# Mutating a minibinder against a VWFA domain-containing protein

The target was a VWFA domain-containing protein from Alicyclobacillaceae, or possibly one domain of it: MGVKELRDKQATIRQLLIITDGCSNVGEDPVTAATQARQKTVVVNVIGIVDKGDLGKQGRSEAMSIAEAGGGMCRLVQAADLAATAQMMTHQTMQMTLQQVVNQQLLQVVGKTTEDLPPAERTKVMQLMDKLEEEVCLELVVALDTSASMREKMPLVQEAVRDLTLSLQAREGDSRVAVVAFPGNHDEMVRVVQPFSDQLDLSALESVWTARGGTPTGPAISFATRLFDELGRPNRTDNDEDSGWTDVSLQS

The starting design was a 65-residue minibinder: NLSKVEQLERLVEYYRKENHAVVKRLYNSKDGKTRKEIKKELRIVVRHLPRSMYALEEERAKEAQ

Co-folded model of the target and the binder:
């Protein structure tokens, strides 16, 4: 993924945001799953909610390890700070991704990073990164821990997801958000609350219930990673002929 | 005189209040023209709130050293 592909909307920045107040206890290791997500160019951010001590020392360590493996950020916050924190983390990691892409291309072309450039050239690169952040396509999966301890926190979680989605939609670039819950319903490890969309379905988000079950954080990460490839692929075609074949208007 | 941390704290609080107000207005608005104007206001907040929060975190880390 390079600067040209991002500017021409041929590539999309992909992030997973995990919001949890507990430690993983079902399914595959979430750190391994985050490593695999990173290998597929998905950045994994983690917010750990520390209200009432539900996220203990082991859970805090796990959250940090997941984000490290996923190349993202981890923040441990009170539920009241969720909305601002989710916005900060999502926008900041987008900027960090763009900086990495730009620096890799600078190294290839001139053998220098942005910091090593003369002031006038460095300013032009910073202006490019600001423009890219405004215009780049983003696909975001929000994975919500819906274990029982999250019940009283859920209104603030819903507010955070709503505010984050609106903040992304204020950008000129396309932003698509999917929301998944873990655990899911009736022995499911993960449930899709909302598939990828450029609009938030507030009714679907407000209908999220806490459920009994474990905290299958690893399976949730793996599911979200697959969701980028199977459900959230940008609507791109090879040419106009193939576009006609893939459109509903051609098929019964 | 305010310290650097105190200046950033005021800036973050200003943008947090602006974010809350603008988002609430956008959520409650259904008119397309009005929503477009509110989105322009939101772009300003979206640019500054994350950056000010990150800057505050960095400055607090410096003072803790």
């Amino acid at each position: 993924m390079g600067v040209k592909e991002l500017r021409d909307k041929q590539a999309t920045i992909r992030q997973l945001l995990i919001i949890t107040d507990g430690c993983s206890n079902v399914g595959e290791d979430p750190v391994t799953a985050a490593t695999q997500a990173r290998q597929k160019t998905v950045v994994v951010n983690v917010i750990g909610i520390v209200d009432k001590g539900d996220l203990g020392k082991q859970g805090r360590s796990e959250a940090m390890s997941i984000a490290e493996a996923g190349g993202g950020m981890c923040r441990l916050v009170q539920a009241a700070d969720l909305a601002a924190t989710a916005q900060m983390m999502t926008h900041q990691t987008m900027q960090m991704t763009l900086q990495q892409v730009v620096n890799q291309q600078l190294l290839q072309v001139v053998g220098k990073t942005t910091e090593d450039l003369p002031p006038a050239e460095r300013t032009k690169v910073m202006q490019l990164m600001d423009k890219l952040e405004e215009e780049v396509c983003l696909e975001l999966v929000v994975a919500l821990d819906t274990s029982a301890s999250m019940r009283e926190k859920m209104p603030l979680v819903q507010e955070a997801v709503r505010d984050l989605t609106l903040s992304l939609q204020a950008r000129e670039g396309d932003s698509r958000v999917a929301v998944v819950a873990f655990p899911g319903n009736h022995d499911e490890m993960v449930r899709v609350v909302q598939p990828f969309s450029d609009q938030l379905d507030l009714s679907a988000l407000e209908s999220v219930w806490t459920a009994r079950g474990g905290t299958p954080t690893g399976p949730a990460i793996s599911f979200a990673t697959r969701l980028f490839d199977e459900l959230g692929r940008p609507n791109r075609t090879d040419n106009d002929e193939d576009s006609g074949w893939t459109d509903v208007s051609l098929q019964s | 005189n305010l310290s650097k941390v105190e200046q950033l704290e005021r800036l973050v609080e200003y943008y947090r209040k602006e974010n809350h107000a603008v988002v609430k207005r956008l959520y409650n608005s259904k008119d397309g023209k009005t929503r477009k104007e509110i989105k322009k206001e939101l772009r300003i907040v979206v640019r500054h709130l994350p950056r000010s929060m990150y800057a505050l975190e960095e400055e607090r880390a410096k003072e803790a050293q």

Nothing here rests on measurement; all structures and effects on binding were predicted.

Two binder helices met a largely helical site. Helix 1 reached the target's Asp81 and a patch around Arg162, Asp163 and Leu166. Helix 2 lay across the target's Ala170, His91 and Met88, with flanking salt bridges to residues including Glu134, Asp130 and Arg75. Every residue numbered above 65 belongs to the target, and the others named here belong to the binder.

## The tyrosines and the charged flanks of helix 2

Trial 1 changed tyrosine 27 to glutamine and tyrosine 54 to histidine. The variant was predicted to bind worse and was dropped. Tyr27 had rested against the target's Arg162 and Leu202, and Tyr54 against Met73, Gln92 and Met96. Smaller, more polar side chains may have covered these surfaces poorly, but the variant could not be placed reliably, and neither mutation could be singled out.

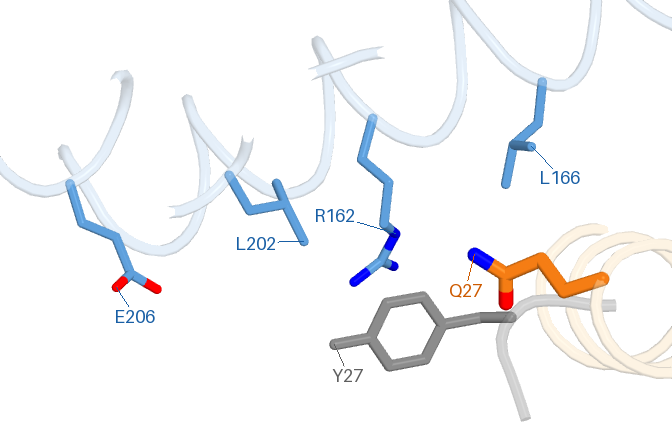
Tyrosine 27 to glutamine near Arg162, Leu166 and Leu202, with the old side chain gray, the new one orange and target residues blue. These views use one predicted model apiece and draw its polar contacts as dashes; the discussion ignores those that don't recur across predictions.

Trial 2 changed leucine 42 to methionine and arginine 51 to tyrosine. The pair was expected to leave the binder holding far less tightly. Leu42 had touched the target's Ala170, while Arg51 formed salt bridges with Asp130 and Glu133. No dependable arrangement emerged, though losing a positive charge beside those acids was a plausible cost.

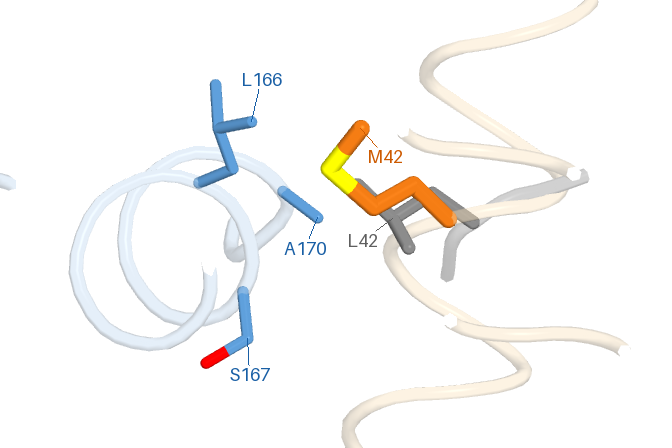
Leucine 42 to methionine, overlaid on the earlier design's pose, near the target's Leu166, Ser167 and Ala170.

Trial 3 changed tyrosine 54 to glutamine and glutamate 57 to arginine. Together they made predicted binding far weaker. Glu57 had paired with the target's Arg75, so the reversal may have turned attraction into repulsion just as the ring at 54 was lost. The new contacts were too uncertain to confirm this.

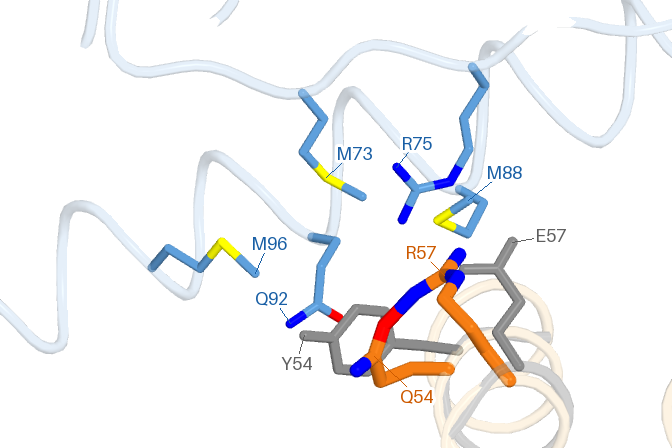
Tyrosine 54 to glutamine and glutamate 57 to arginine, overlaid on the earlier pose, near the target's Met73, Arg75 and Gln92.

Trial 4 changed arginine 43 to histidine. Computed affinity fell sharply against the best design so far, still the starting one. Arg43 had formed salt bridges with the target's Glu134 and Glu172 and a hydrogen bond to the Ala170 backbone. Histidine is shorter and mostly neutral, so this design may have depended on arginine's reach and charge, although the variant's placement was unresolved.

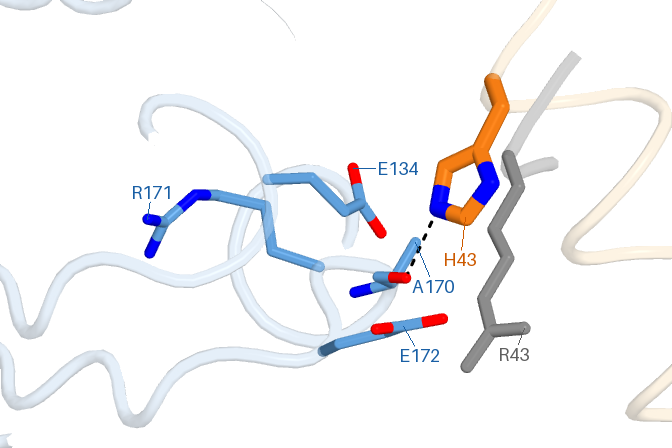
Arginine 43 to histidine beside the target's Glu134, Ala170 and Glu172.

Trial 5 changed arginine 43 to tyrosine and tyrosine 54 to glutamate. Predicted affinity was greatly diminished. With no trustworthy structure, the old contacts suggested two possible costs: removing a partner for the target's glutamates, and putting a charge beside its methionines.

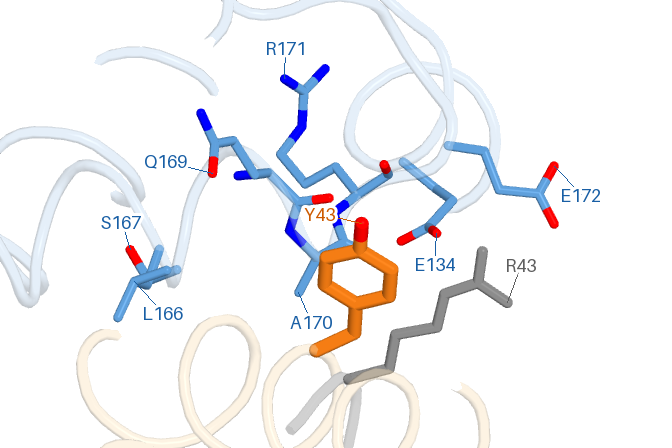
Arginine 43 to tyrosine, overlaid on the earlier pose, near the target's Glu134, Ala170 and Glu172.

Trial 6 changed only tyrosine 54 to serine. This variant was modelled as a worse binder and set aside. Its position on the target was uncertain, but a small polar side chain probably could not replace the ring's packing against Met73, Gln92 and Met96.

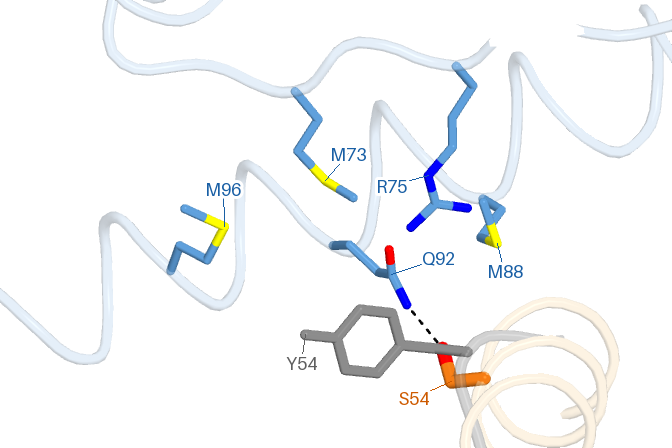
Tyrosine 54 to serine among the target's Met73, Met88, Gln92 and Met96.

## Helix 1 and the surface around Asp163

Trial 7 changed valine 23 to glycine and leucine 42 to isoleucine. The prediction left the binder attached less tightly. Val23 had sat against the target's Asp163 and Leu166, and Leu42 against Ala170. Both replacements favor a helix less than the originals, a possible explanation in the absence of a reliable complex.

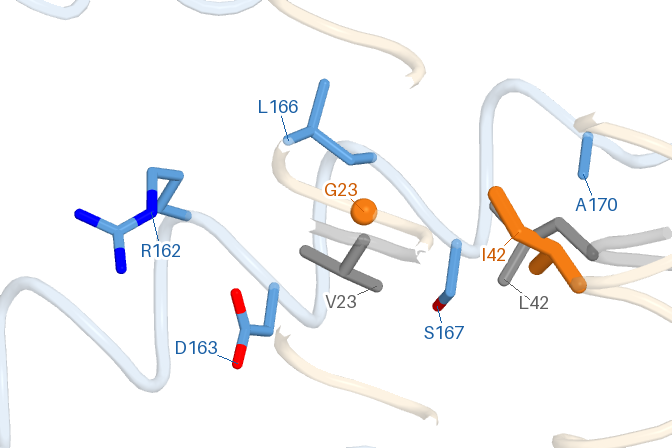
Valine 23 to glycine and leucine 42 to isoleucine near the target's Asp163, Leu166 and Ala170.

Trial 8 changed arginine 16 to lysine and valine 23 to alanine. These made predicted binding stronger, and both were carried forward. Lys16 preserved the salt bridge to the target's Asp81 and the contact with Ala84, while Ala23 touched Asp163 but no longer Leu166. The contacts did not explain the gain. Alanine suits a helix better than valine or glycine does, which may have helped, but neither mutation was tested alone.

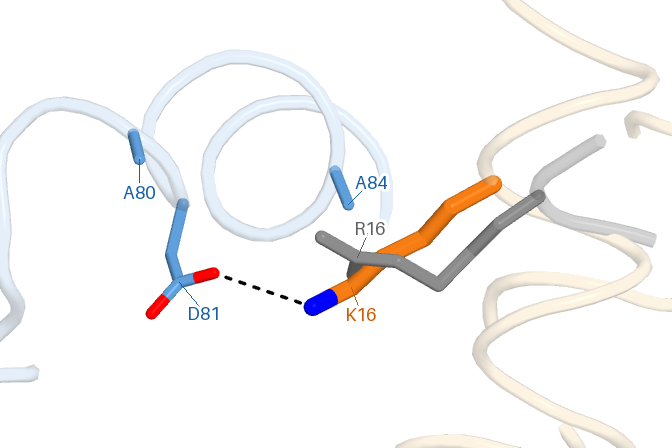
Arginine 16 to lysine beside the target's Ala80, Asp81 and Ala84.

Trial 9 changed lysine 24 to threonine. Computed affinity rose greatly over the best design so far, and the mutation was kept. Lys24 had made no lasting contact with the target, whereas Thr24 hydrogen-bonded to Arg162. The gain plausibly came from offering that arginine a hydroxyl group while removing a nearby positive charge.

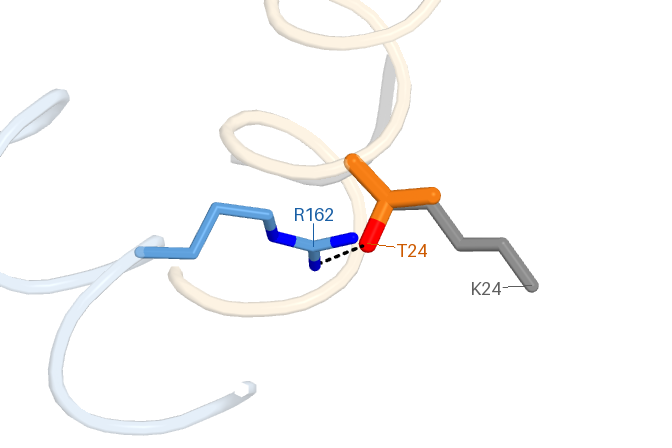
Lysine 24 to threonine beside the target's Arg162.

Trial 10 changed histidine 20 to arginine. Predicted affinity was diminished, so histidine stayed. His20 had leaned on the target's Glu159 and hydrogen-bonded to Asp163. Arg20 formed salt bridges with both, but also came close to the like-charged Arg162. Elsewhere, the binder's Asn19 and Leu42 lost contact with Ser167, and Ala23 with Asp163. Repulsion and disturbed neighbors apparently outweighed the new salt bridges.

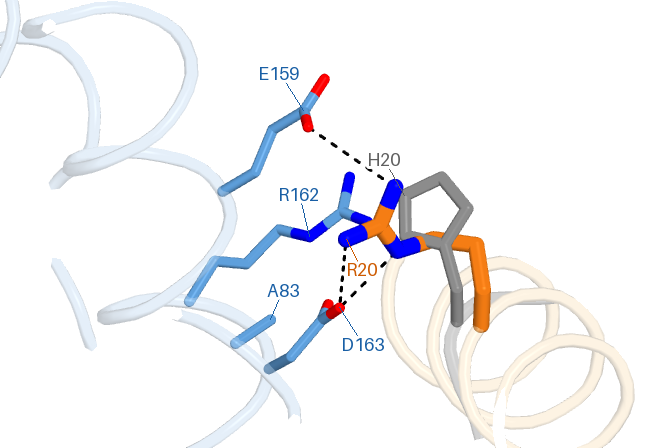
Histidine 20 to arginine among the target's Glu159, Arg162 and Asp163.

## Helix 2 against Glu134 and Met88

Trial 11 again changed arginine 43 to histidine, now with Lys16, Ala23 and Thr24 in place. The variant showed about the same predicted binding and was not kept. His43 touched the target's Glu134 and Ala170, hydrogen-bonding to Glu134 where arginine had made a salt bridge. The binder's Arg47 gained a salt bridge to Glu134, while Val46 lost contact with His91. Compensation by Arg47, or firmer support from helix 1, may explain the contrast with trial 4: a mutation's cost can depend on the rest of the design.

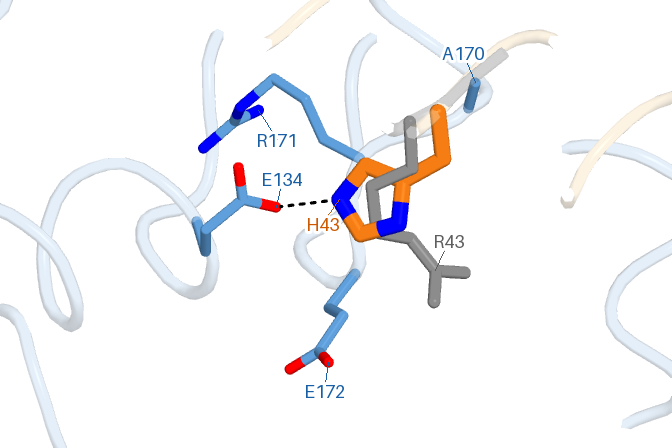
Arginine 43 to histidine near the target's Glu134, Ala170, Arg171 and Glu172.

Trial 12 changed proline 50 to valine. This was expected to leave the binder holding more tightly, and it was carried forward. Both side chains lay against the target's Met88 and His91. Nearby, the Glu134 salt bridge passed from the binder's Arg43 to Arg47, and Arg43 settled against Ala170. Proline lacks the backbone hydrogen that a helix uses for bonding, so valine may have steadied helix 2 while keeping a nonpolar contact.

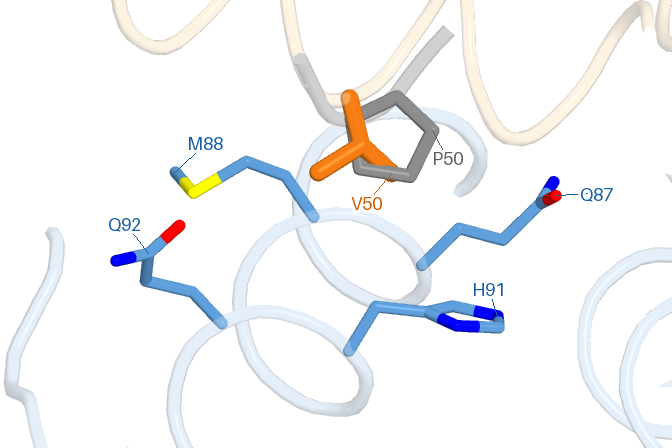
Proline 50 to valine beside the target's Met88 and His91.

Trial 13 changed tyrosine 54 to isoleucine and lysine 62 to arginine. The pair made modelled binding stronger, and both were kept. Tyr54 by then touched only the target's Gln92, whereas Ile54 also reached Met88; the binder's Ala23 lost a Leu166 contact it had regained. Neither residue at 62 engaged the target consistently. Better nonpolar packing at 54 was the likelier cause, though the trial did not isolate it.

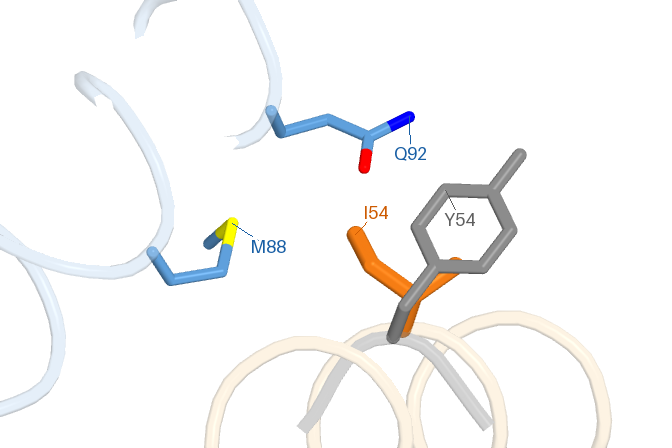
Tyrosine 54 to isoleucine beside the target's Met88 and Gln92.

## The patches around Arg162 and Ala84

Trial 14 changed tyrosine 27 to arginine. Computed affinity was roughly maintained, and the best design so far stood. Tyr27 had covered the target's Arg162, Leu166 and Leu202. Arg27 still lay against Arg162 and Leu202, but brought like charges together, and the binder's Thr24 lost its hydrogen bond. The contacts did not explain why this cost so little, but the result suggested that the bond was not the whole benefit of Thr24.

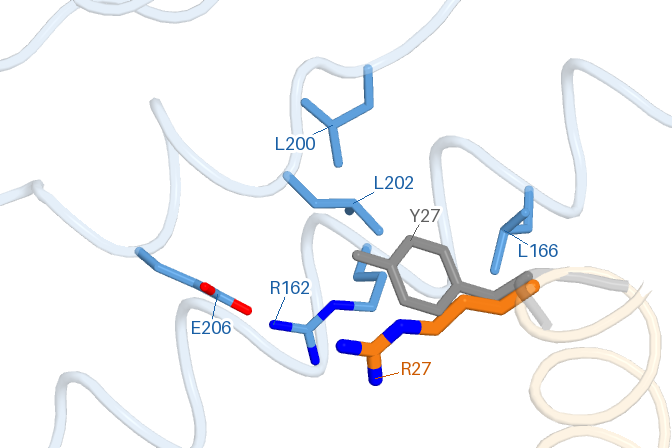
Tyrosine 27 to arginine near the target's Arg162, Leu166 and Leu202.

Trial 15 changed tyrosine 27 to aspartate. Predicted affinity was about the same, so tyrosine again stayed. Asp27 formed a salt bridge with the target's Arg162 and touched Leu166 but not Leu202, while the binder's Ala23 regained Leu166. Since opposite charges fared alike, position 27 seemed tolerant in this design.

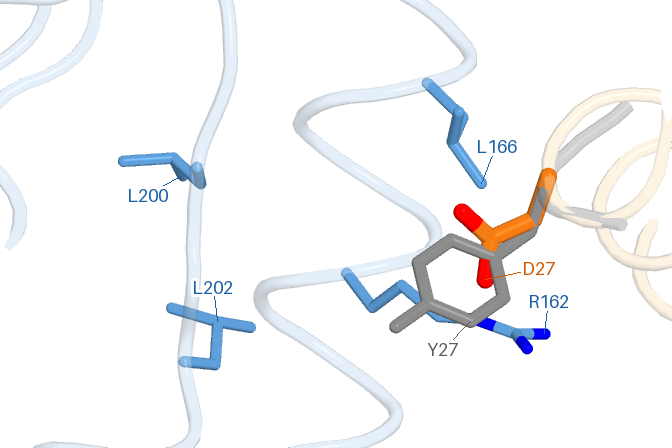
Tyrosine 27 to aspartate near the target's Arg162, Leu166 and Leu202.

Trial 16 changed histidine 20 to valine and methionine 53 to histidine. The variant was predicted to bind far worse and was dropped. Val20 lost histidine's contacts with the target's Glu159 and Asp163, His53 kept Met88 but lost Ala84, and Thr24 no longer bonded to Arg162. Either mutation, or both, could have been responsible.

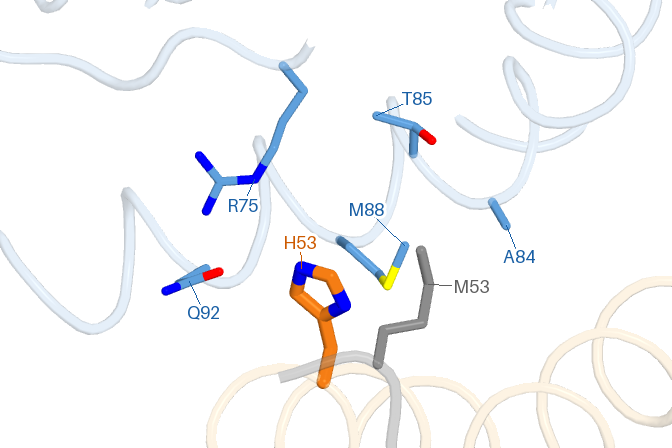
Methionine 53 to histidine near the target's Ala84, Thr85 and Met88.

## The interface as a whole

The best design overall came from trial 13: NLSKVEQLERLVEYYKKENHAVATRLYNSKDGKTRKEIKKELRIVVRHLVRSMIALEEERAREAQ

It carried Lys16, Ala23, Thr24, Val50, Ile54 and Arg62. Its interface was modelled with confidence, and it was predicted to bind far better than the starting design.

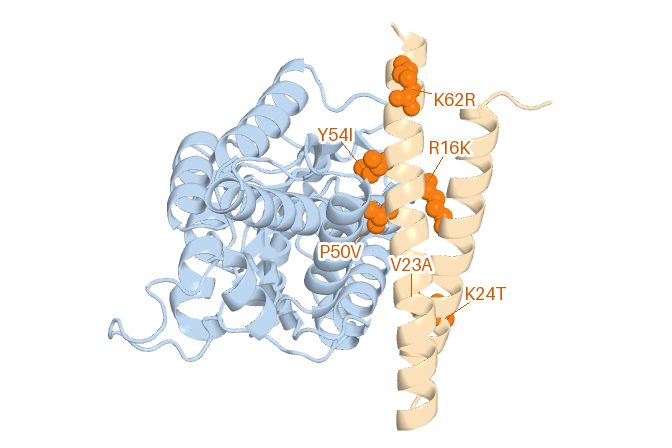
The whole final complex, with the target pale blue, the binder pale orange and side chains that differ from the start as orange spheres.

On helix 1, the predictions favored modest side chains facing the target's mixed charges: histidine at 20 and alanine at 23 against Asp163, and especially threonine over lysine at 24 beside Arg162. A positive residue at 16 paired with Asp81, while position 27 accepted tyrosine, arginine or aspartate.

On helix 2, they favored nonpolar Val50, Met53 and Ile54 around the target's Met88, with Leu42 and Val46 extending that face. At its flanks, arginines 43, 47 and 51 met the target's Glu172, Glu134 and Asp130, and Glu57 met Arg75.

The predictions argued against arginine at 20, proline at 50 and serine at 54, and tolerated histidine at 43 only after helix 1 had changed. Paired mutations gave less certain warnings against valine at 20, glycine at 23, histidine at 53, and removing or reversing the charges at 51 and 57.